# Substitutions in a minibinder against ribonuclease P protein

The target was the ribonuclease P protein component from Nitrospirota.

Target sequence: MPNDSLRSLAKRRDFELVFKEGLSAAAKYLVVYARPNELSWNRLGLSVSKKIGNAVIRNRVKRLLREAVREVLEGASHHYDFVIVAKKTAAEAGLENFIREIEKFLPKISHEKSSDSIH

Starting binder sequence: QNPLGRLSNAEMRSFIEDFRAARRQGLSDEEAYTRAVEKYVGAEAARRFPSQGYTEEDLEAVLDAREAQ

Modelled complex:
Amino acid sequence: MPNDSLRSLAKRRDFELVFKEGLSAAAKYLVVYARPNELSWNRLGLSVSKKIGNAVIRNRVKRLLREAVREVLEGASHHYDFVIVAKKTAAEAGLENFIREIEKFLPKISHEKSSDSIH
Amino acid sequence: QNPLGRLSNAEMRSFIEDFRAARRQGLSDEEAYTRAVEKYVGAEAARRFPSQGYTEEDLEAVLDAREAQ
Repeated sequence: MPNDSLRSLAKRRDFELVFKEGLSAAAKYLVVYARPNELSWNRLGLSVSKKIGNAVIRNRVKRLLREAVREVLEGASHHYDFVIVAKKTAAEAGLENFIREIEKFLPKISHEKSSDSIH
Repeated sequence: QNPLGRLSNAEMRSFIEDFRAARRQGLSDEEAYTRAVEKYVGAEAARRFPSQGYTEEDLEAVLDAREAQ
């Protein structure tokens, strides 16, 4: 199943490694981090603060972010550990807003994996 | 390649305090970020990794996320 290619990033140590060593970018709705992993699947950790809204709003944001990452990573040749920090503006975002921001981040990861592909 | 990743959580808190102080002095977000990166990481890092629009709120959200783990 396509959904088996995206799992939760659960361990504190894994979050810490992504924050420490991952590439990052801030955008209107999100701050996105990614670090390559050696697994056969992608992992996603979400940080959605109580400042964003009540539990209904936070759960909607989480659901849309998982959907956006899954769509953007469809067919990807490499696997990553992602951490996404939702900003307060994320409460007002839709799926396409999240997809666009995550898509803009992906080329940065791809270029960092190949030292000779920049030229 | 993440200049903030070189900072401990305590160092990142100090980074944010300095960013906030620079903003109060009238510096832009980009200027405040660059000056703080130069102080805590180094001048080469500040040149290599310019701000991508990080605000004080963004930095706080990242630190909160790091501390919550």

All structures and outcomes described here were computed rather than measured, so they remain plausible but unverified predictions.

1. D58E lengthened an aspartate in the binder's fourth helix that rested against target K87 and formed a salt bridge with it. The prediction was a large regression from the starting design. The variant could not be placed on the target with confidence. Glutamate kept the negative charge, which suggests that the trouble lay in the extra length and flexibility of its side chain.

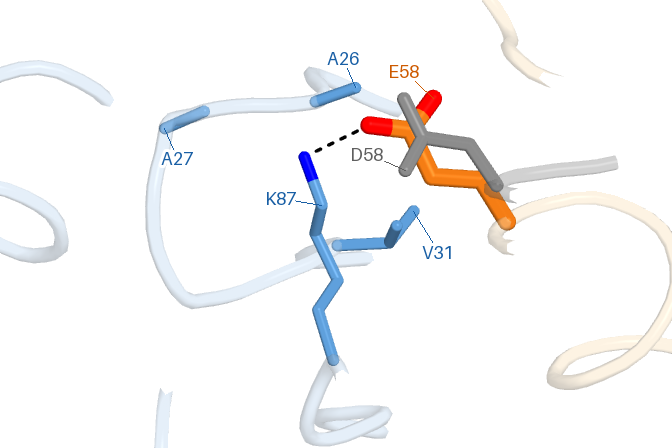
D58E near target A26, A27, V31 and K87, with the old side chain in gray, the new one in orange and target residues in blue. Each close-up shows one of several predicted models, with close polar atoms joined by dashes; only those that persist from model to model count as bonds in the text.

2. Q52L+Q69H changed two binder loop residues. Q52 lay against target A25 and hydrogen-bonded to target K108, while Q69 touched target F15 and made a backbone hydrogen bond to target R12. For this variant, predicted binding stayed about the same, and the starting design was retained. L52 kept the A25 contact but traded the K108 bond for a backbone-to-backbone bond with target A26, and H69 preserved both contacts of the glutamine. The gain and loss may have offset each other.

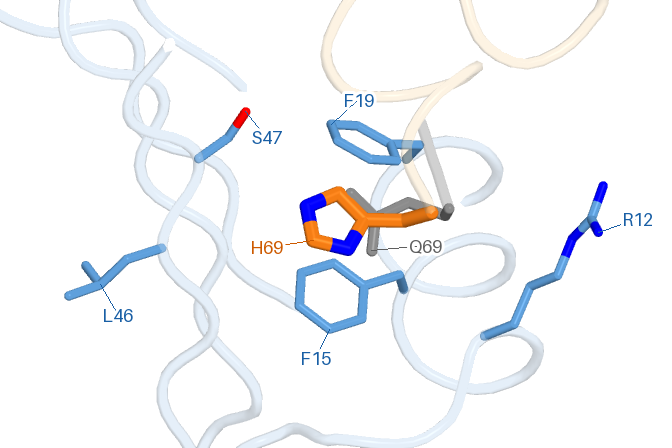
Q69H with target R12, F15, F19, L46 and S47.

3. R66M replaced an arginine in the binder's fourth helix that leaned on target F19. Computed affinity fell sharply relative to the starting design. Methionine still reached F19, but binder N2 lost its hydrogen bond to the backbone of target G22. Greasy contact alone was apparently insufficient here. Arginine's flat, charged end can interact favorably with an aromatic ring, and it may also have helped hold nearby parts of the binder in place.

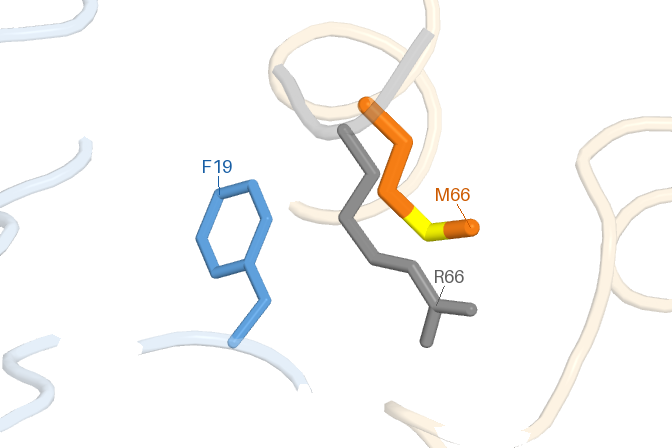
R66M beside target F19.

4. Y54A+D58Q removed a binder loop tyrosine that hydrogen-bonded to target S24 and touched target A26, and also neutralized the aspartate paired with target K87. With both introduced, binding was expected to weaken greatly. No reliable bound arrangement emerged. Losing the ring and putting a longer, uncharged residue at position 58 could each have hurt, and this variant could not separate the two effects.

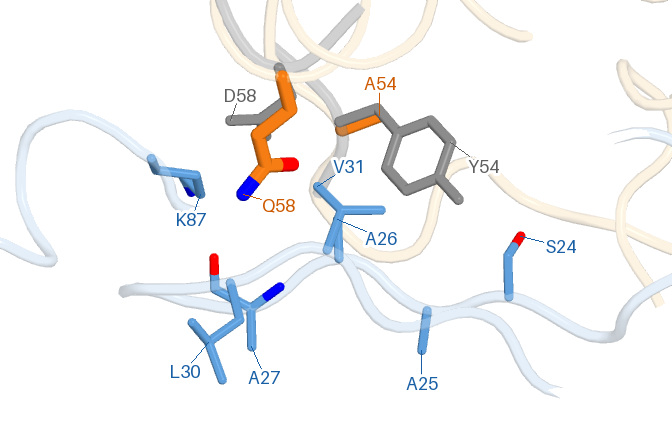
Y54A+D58Q laid onto the earlier design's pose, with target residues including S24, A26, V31 and K87.

5. D58W+V62W put two tryptophans on the binder's fourth helix, where D58 had paired with target K87 and V62 had nestled against target V31 and Y33. In predicted binding, the pair made the binder far inferior to the starting design. Its position on the target was uncertain. Two such large rings probably could not fit where the helix met the target's strands, and the salt bridge was sacrificed as well.

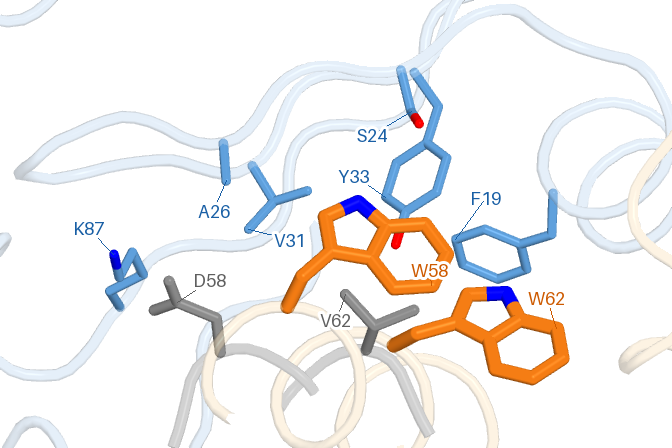
D58W+V62W among target residues including V31, Y33 and K87.

6. N2D+E57Q altered a binder loop asparagine that hydrogen-bonded to the backbones of target F19 and G22, along with a fourth-helix glutamate that lay against target K88 in a salt bridge. The modelled result was essentially no change from the starting design, and neither substitution was kept. D2 found new hydrogen bonds to target S24 and Y33, while Q57 made no lasting contact. Either the K88 salt bridge contributed little, as is common for solvent-exposed charge pairs, or the new bonds made up for it.

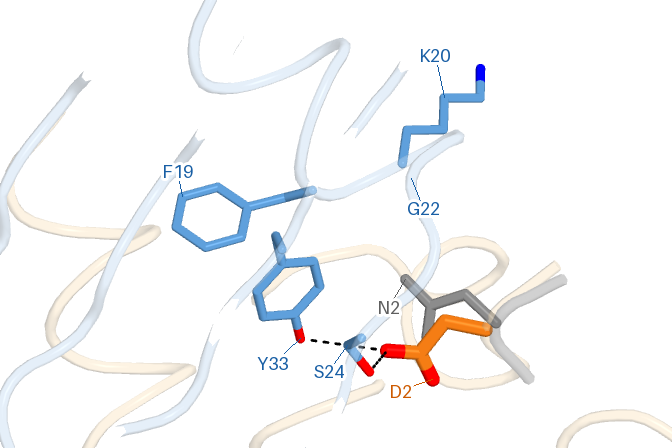
N2D with target F19, K20, G22, S24 and Y33.

7. Y54F took the hydroxyl off the binder loop tyrosine that bonded to target S24 and rested on target A26. For this variant, predicted binding improved, and it became the best design so far. F54 gave up the hydrogen bond but touched target V31 as well as A26. These nonpolar strand residues seem to have suited a plain aromatic ring, which could settle against them without having to satisfy a polar group.

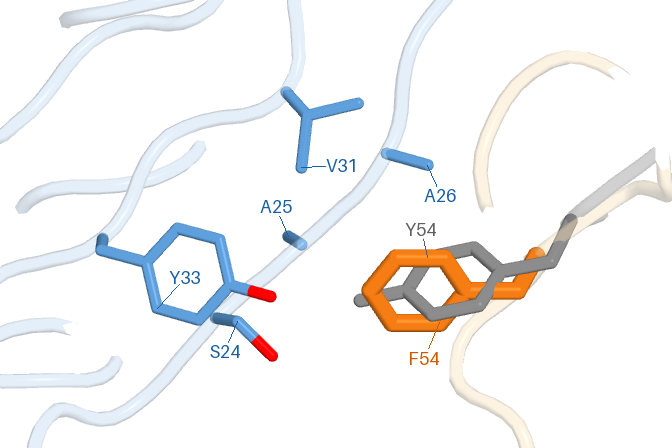
Y54F beside target S24, A25, A26, V31 and Y33.

8. A65F enlarged an alanine in the binder's fourth helix that sat against target V85. Computed affinity decreased relative to the best design so far. The phenylalanine kept V85 and also reached target F15, L46, S47 and V83, so the wider contact brought no benefit. One possible reason is that alanine let the helix lie close to the target, whereas accommodating a ring strained that fit.

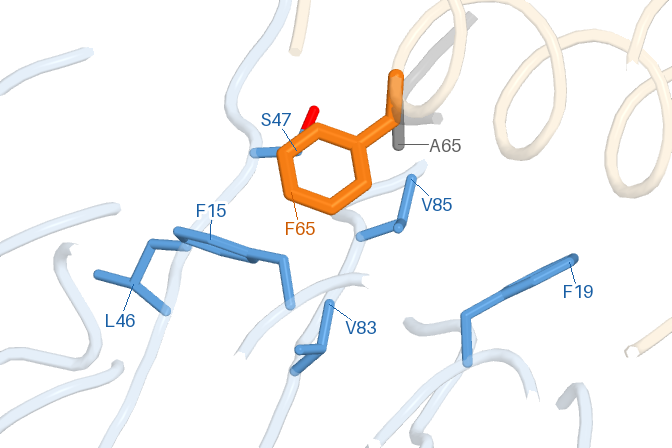
A65F with target F15, F19, L46, S47, V83 and V85.

9. F49H+D58S changed a binder loop phenylalanine with no stable target contact and shortened the binder aspartate, which at this stage touched target V31 and formed its salt bridge with target K87. Once these were introduced, binding was predicted to improve, and both were carried forward with Y54F. H49 also lacked a stable contact, while S58 hydrogen-bonded to K87. Next door, binder E57 gained contact with K87 and a hydrogen bond to the backbone of target K88. A small polar residue may have let this end of the helix settle more closely, although a contribution from H49 could not be excluded.

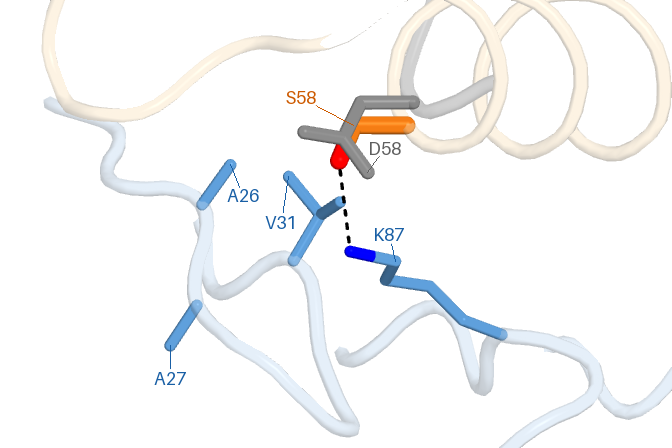
D58S near target A26, A27, V31 and K87.

10. Q52I replaced the binder loop glutamine that touched target A25, paired backbone to backbone with target A26 and hydrogen-bonded to target K108. In modelled binding, it left the binder inferior to the best design so far. Isoleucine retained the A25 and A26 interactions but could not bond to K108. That loss may have mattered, yet the earlier leucine variant had shed the same bond without an overall penalty. Isoleucine's branching near the backbone, or the other sequence differences, might account for the contrast.

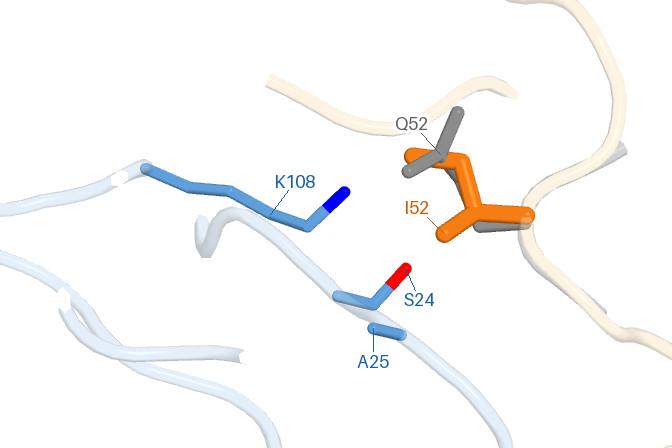
Q52I beside target S24, A25 and K108.

11. F19M+F54Y changed the binder's own F19, a first-helix residue with no persistent target contact, and restored the hydroxyl to binder F54, which lay on target A26 and V31. The computed outcome was a step back from the best design so far. M19 did not engage the target either. Y54 kept both contacts and regained the bond to target S24, but binder E57 lost its bond to the backbone of target K88. This agreed with the earlier preference for phenylalanine at position 54, though M19 might also have disturbed the binder's fold.

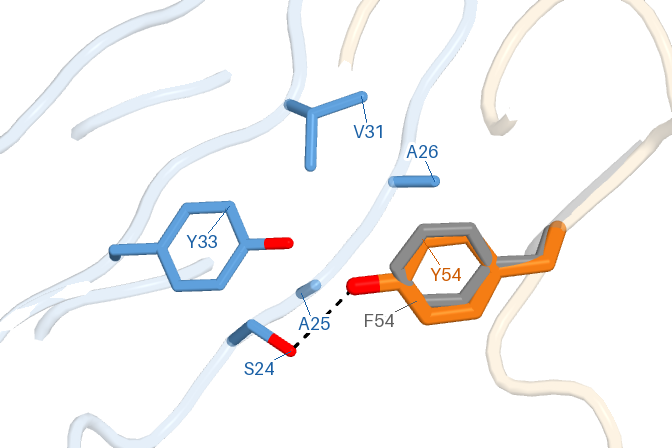
F54Y with target S24, A25, A26, V31 and Y33.

12. F54L+R66G exchanged the binder ring that covered target A26 and V31 for leucine and removed the arginine side chain that met target F19. For this variant, predicted binding deteriorated severely against the best design so far. No trustworthy placement was found. Glycine offered nothing to the target's aromatic ring and tends to destabilize helices, while leucine may have covered the strands less well. Either change could have been responsible.

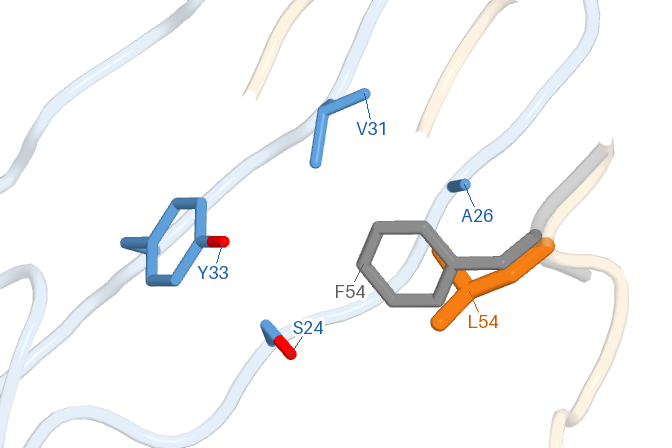
F54L overlaid on the earlier design's pose, with target S24, A26, V31 and Y33.

13. G5A added a methyl group to a binder loop glycine that only grazed target F19 and K20. Predicted affinity dropped steeply compared with the best design so far. A5 pressed against K20, a contact that did not itself explain so large a loss. The loop may have needed a backbone shape that only glycine readily adopts, or it may have passed too close to the target to allow a side chain.

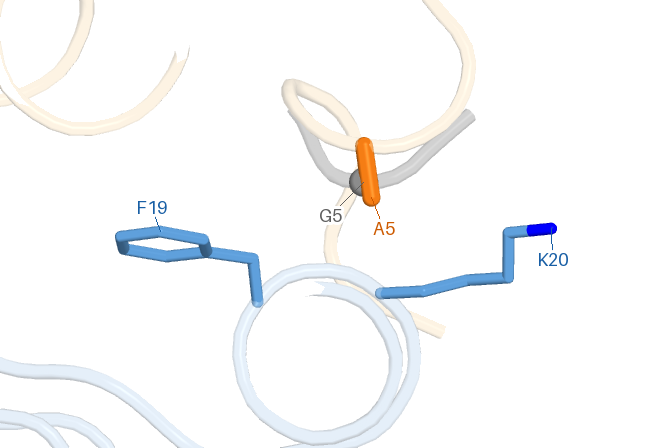
G5A next to target F19 and K20.

14. R66A trimmed the binder arginine lying against target F19 down to a methyl group. With this substitution in place, binding was expected to be much weaker than in the best design so far. The variant had no dependable bound position. Since alanine is very comfortable in helices, the likely cause was the loss of the arginine side chain itself, consistent with the methionine result.

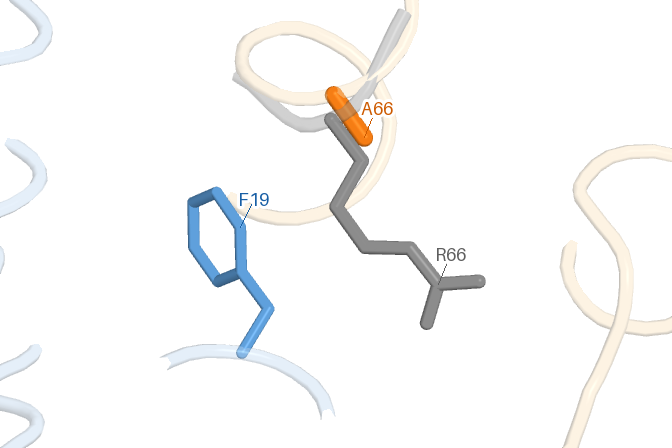
R66A laid onto the earlier design's pose beside target F19.

15. E17R+S51Y reversed a charge in the binder's first helix and placed an aromatic residue in a binder loop. Neither original residue was in regular contact with the target. In predicted binding, the pair made the binder superior to the best design so far, and both substitutions were kept. R17 and Y51 made no regular target contact either, so the contacts did not explain the gain. An indirect effect on loop shape or overall charge was possible, but neither substitution was tested alone.

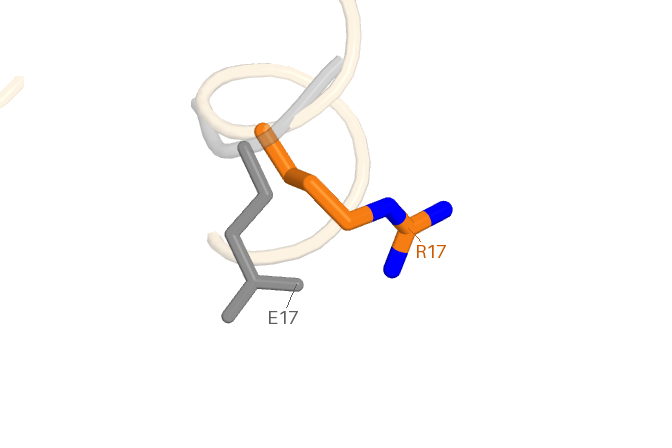
E17R on the binder, with no target residue close enough to be drawn.

16. G5V+Q69I put branched side chains at the binder glycine that skimmed target F19 and K20, and at the terminal glutamine that touched target F15 and made a backbone bond to target R12. The prediction was a major regression from the best design so far. V5 leaned on K20, and I69 kept both earlier contacts while adding target F19. Elsewhere, binder S58 came to rest against target K87, and binder Q52 lost contact with target A25. Given the G5A result, replacing the glycine was the likelier cause, though I69 may have contributed.

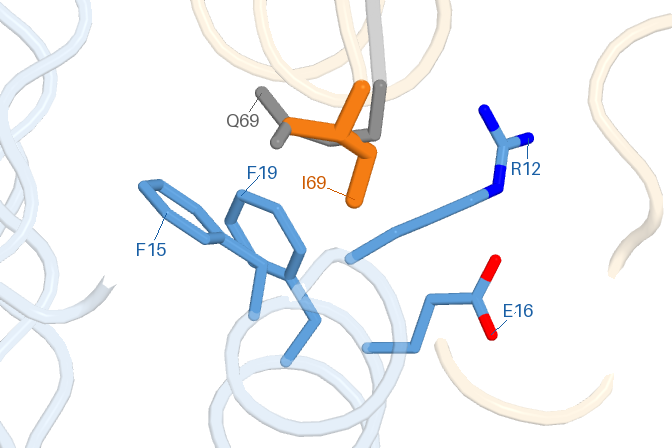
Q69I with target R12, F15, E16 and F19.

17. A65M+R66A changed neighbors in the binder's fourth helix, enlarging the alanine at target V85 and shortening the arginine at target F19. For this variant, computed binding fell far below that of the best design so far. How it would sit on the target was unclear. R66A alone had already caused a large predicted loss, and methionine next door did not rescue it.

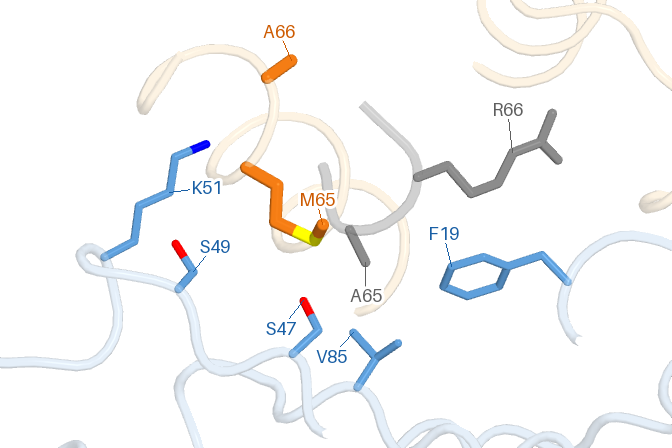
A65M+R66A overlaid on the earlier design's pose, with target F19, S47, S49, K51 and V85.

The best design overall carried E17R+F49H+S51Y+Y54F+D58S. It was predicted to bind far better than the starting design, and its interface was modelled with confidence.

Final binder sequence: QNPLGRLSNAEMRSFIRDFRAARRQGLSDEEAYTRAVEKYVGAEAARRHPYQGFTEESLEAVLDAREAQ

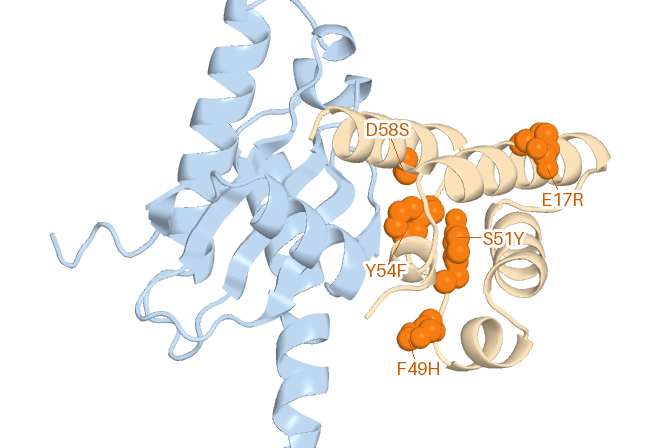
The whole final complex, with the target in pale blue, the binder in pale orange and the side chains that differ from the start as orange spheres.

Against this target, the predictions favored a binder that laid its fourth helix and the preceding loop across the target's strands and neighboring helices. They preferred phenylalanine to tyrosine at binder position 54, over target A26 and V31, and strongly favored arginine at 66, against target F19. Compact side chains suited the positions between: a short polar residue at 58 for target K87, valine at 62 for target V31 and Y33, and alanine at 65 for target V85. The evidence for valine came only from a paired substitution.

Around that center, the predictions favored glycine at binder position 5 and supported glutamine at 52, which bonded to target A26 and K108. Binder D64 formed a salt bridge with target K51 but was never varied, while binder positions 2, 57 and 69 tolerated polar replacements made in pairs. The changes to avoid were adding a side chain at 5, lengthening the one at 58, crowding the helix face with large rings and replacing R66, even with a residue that still touched the target.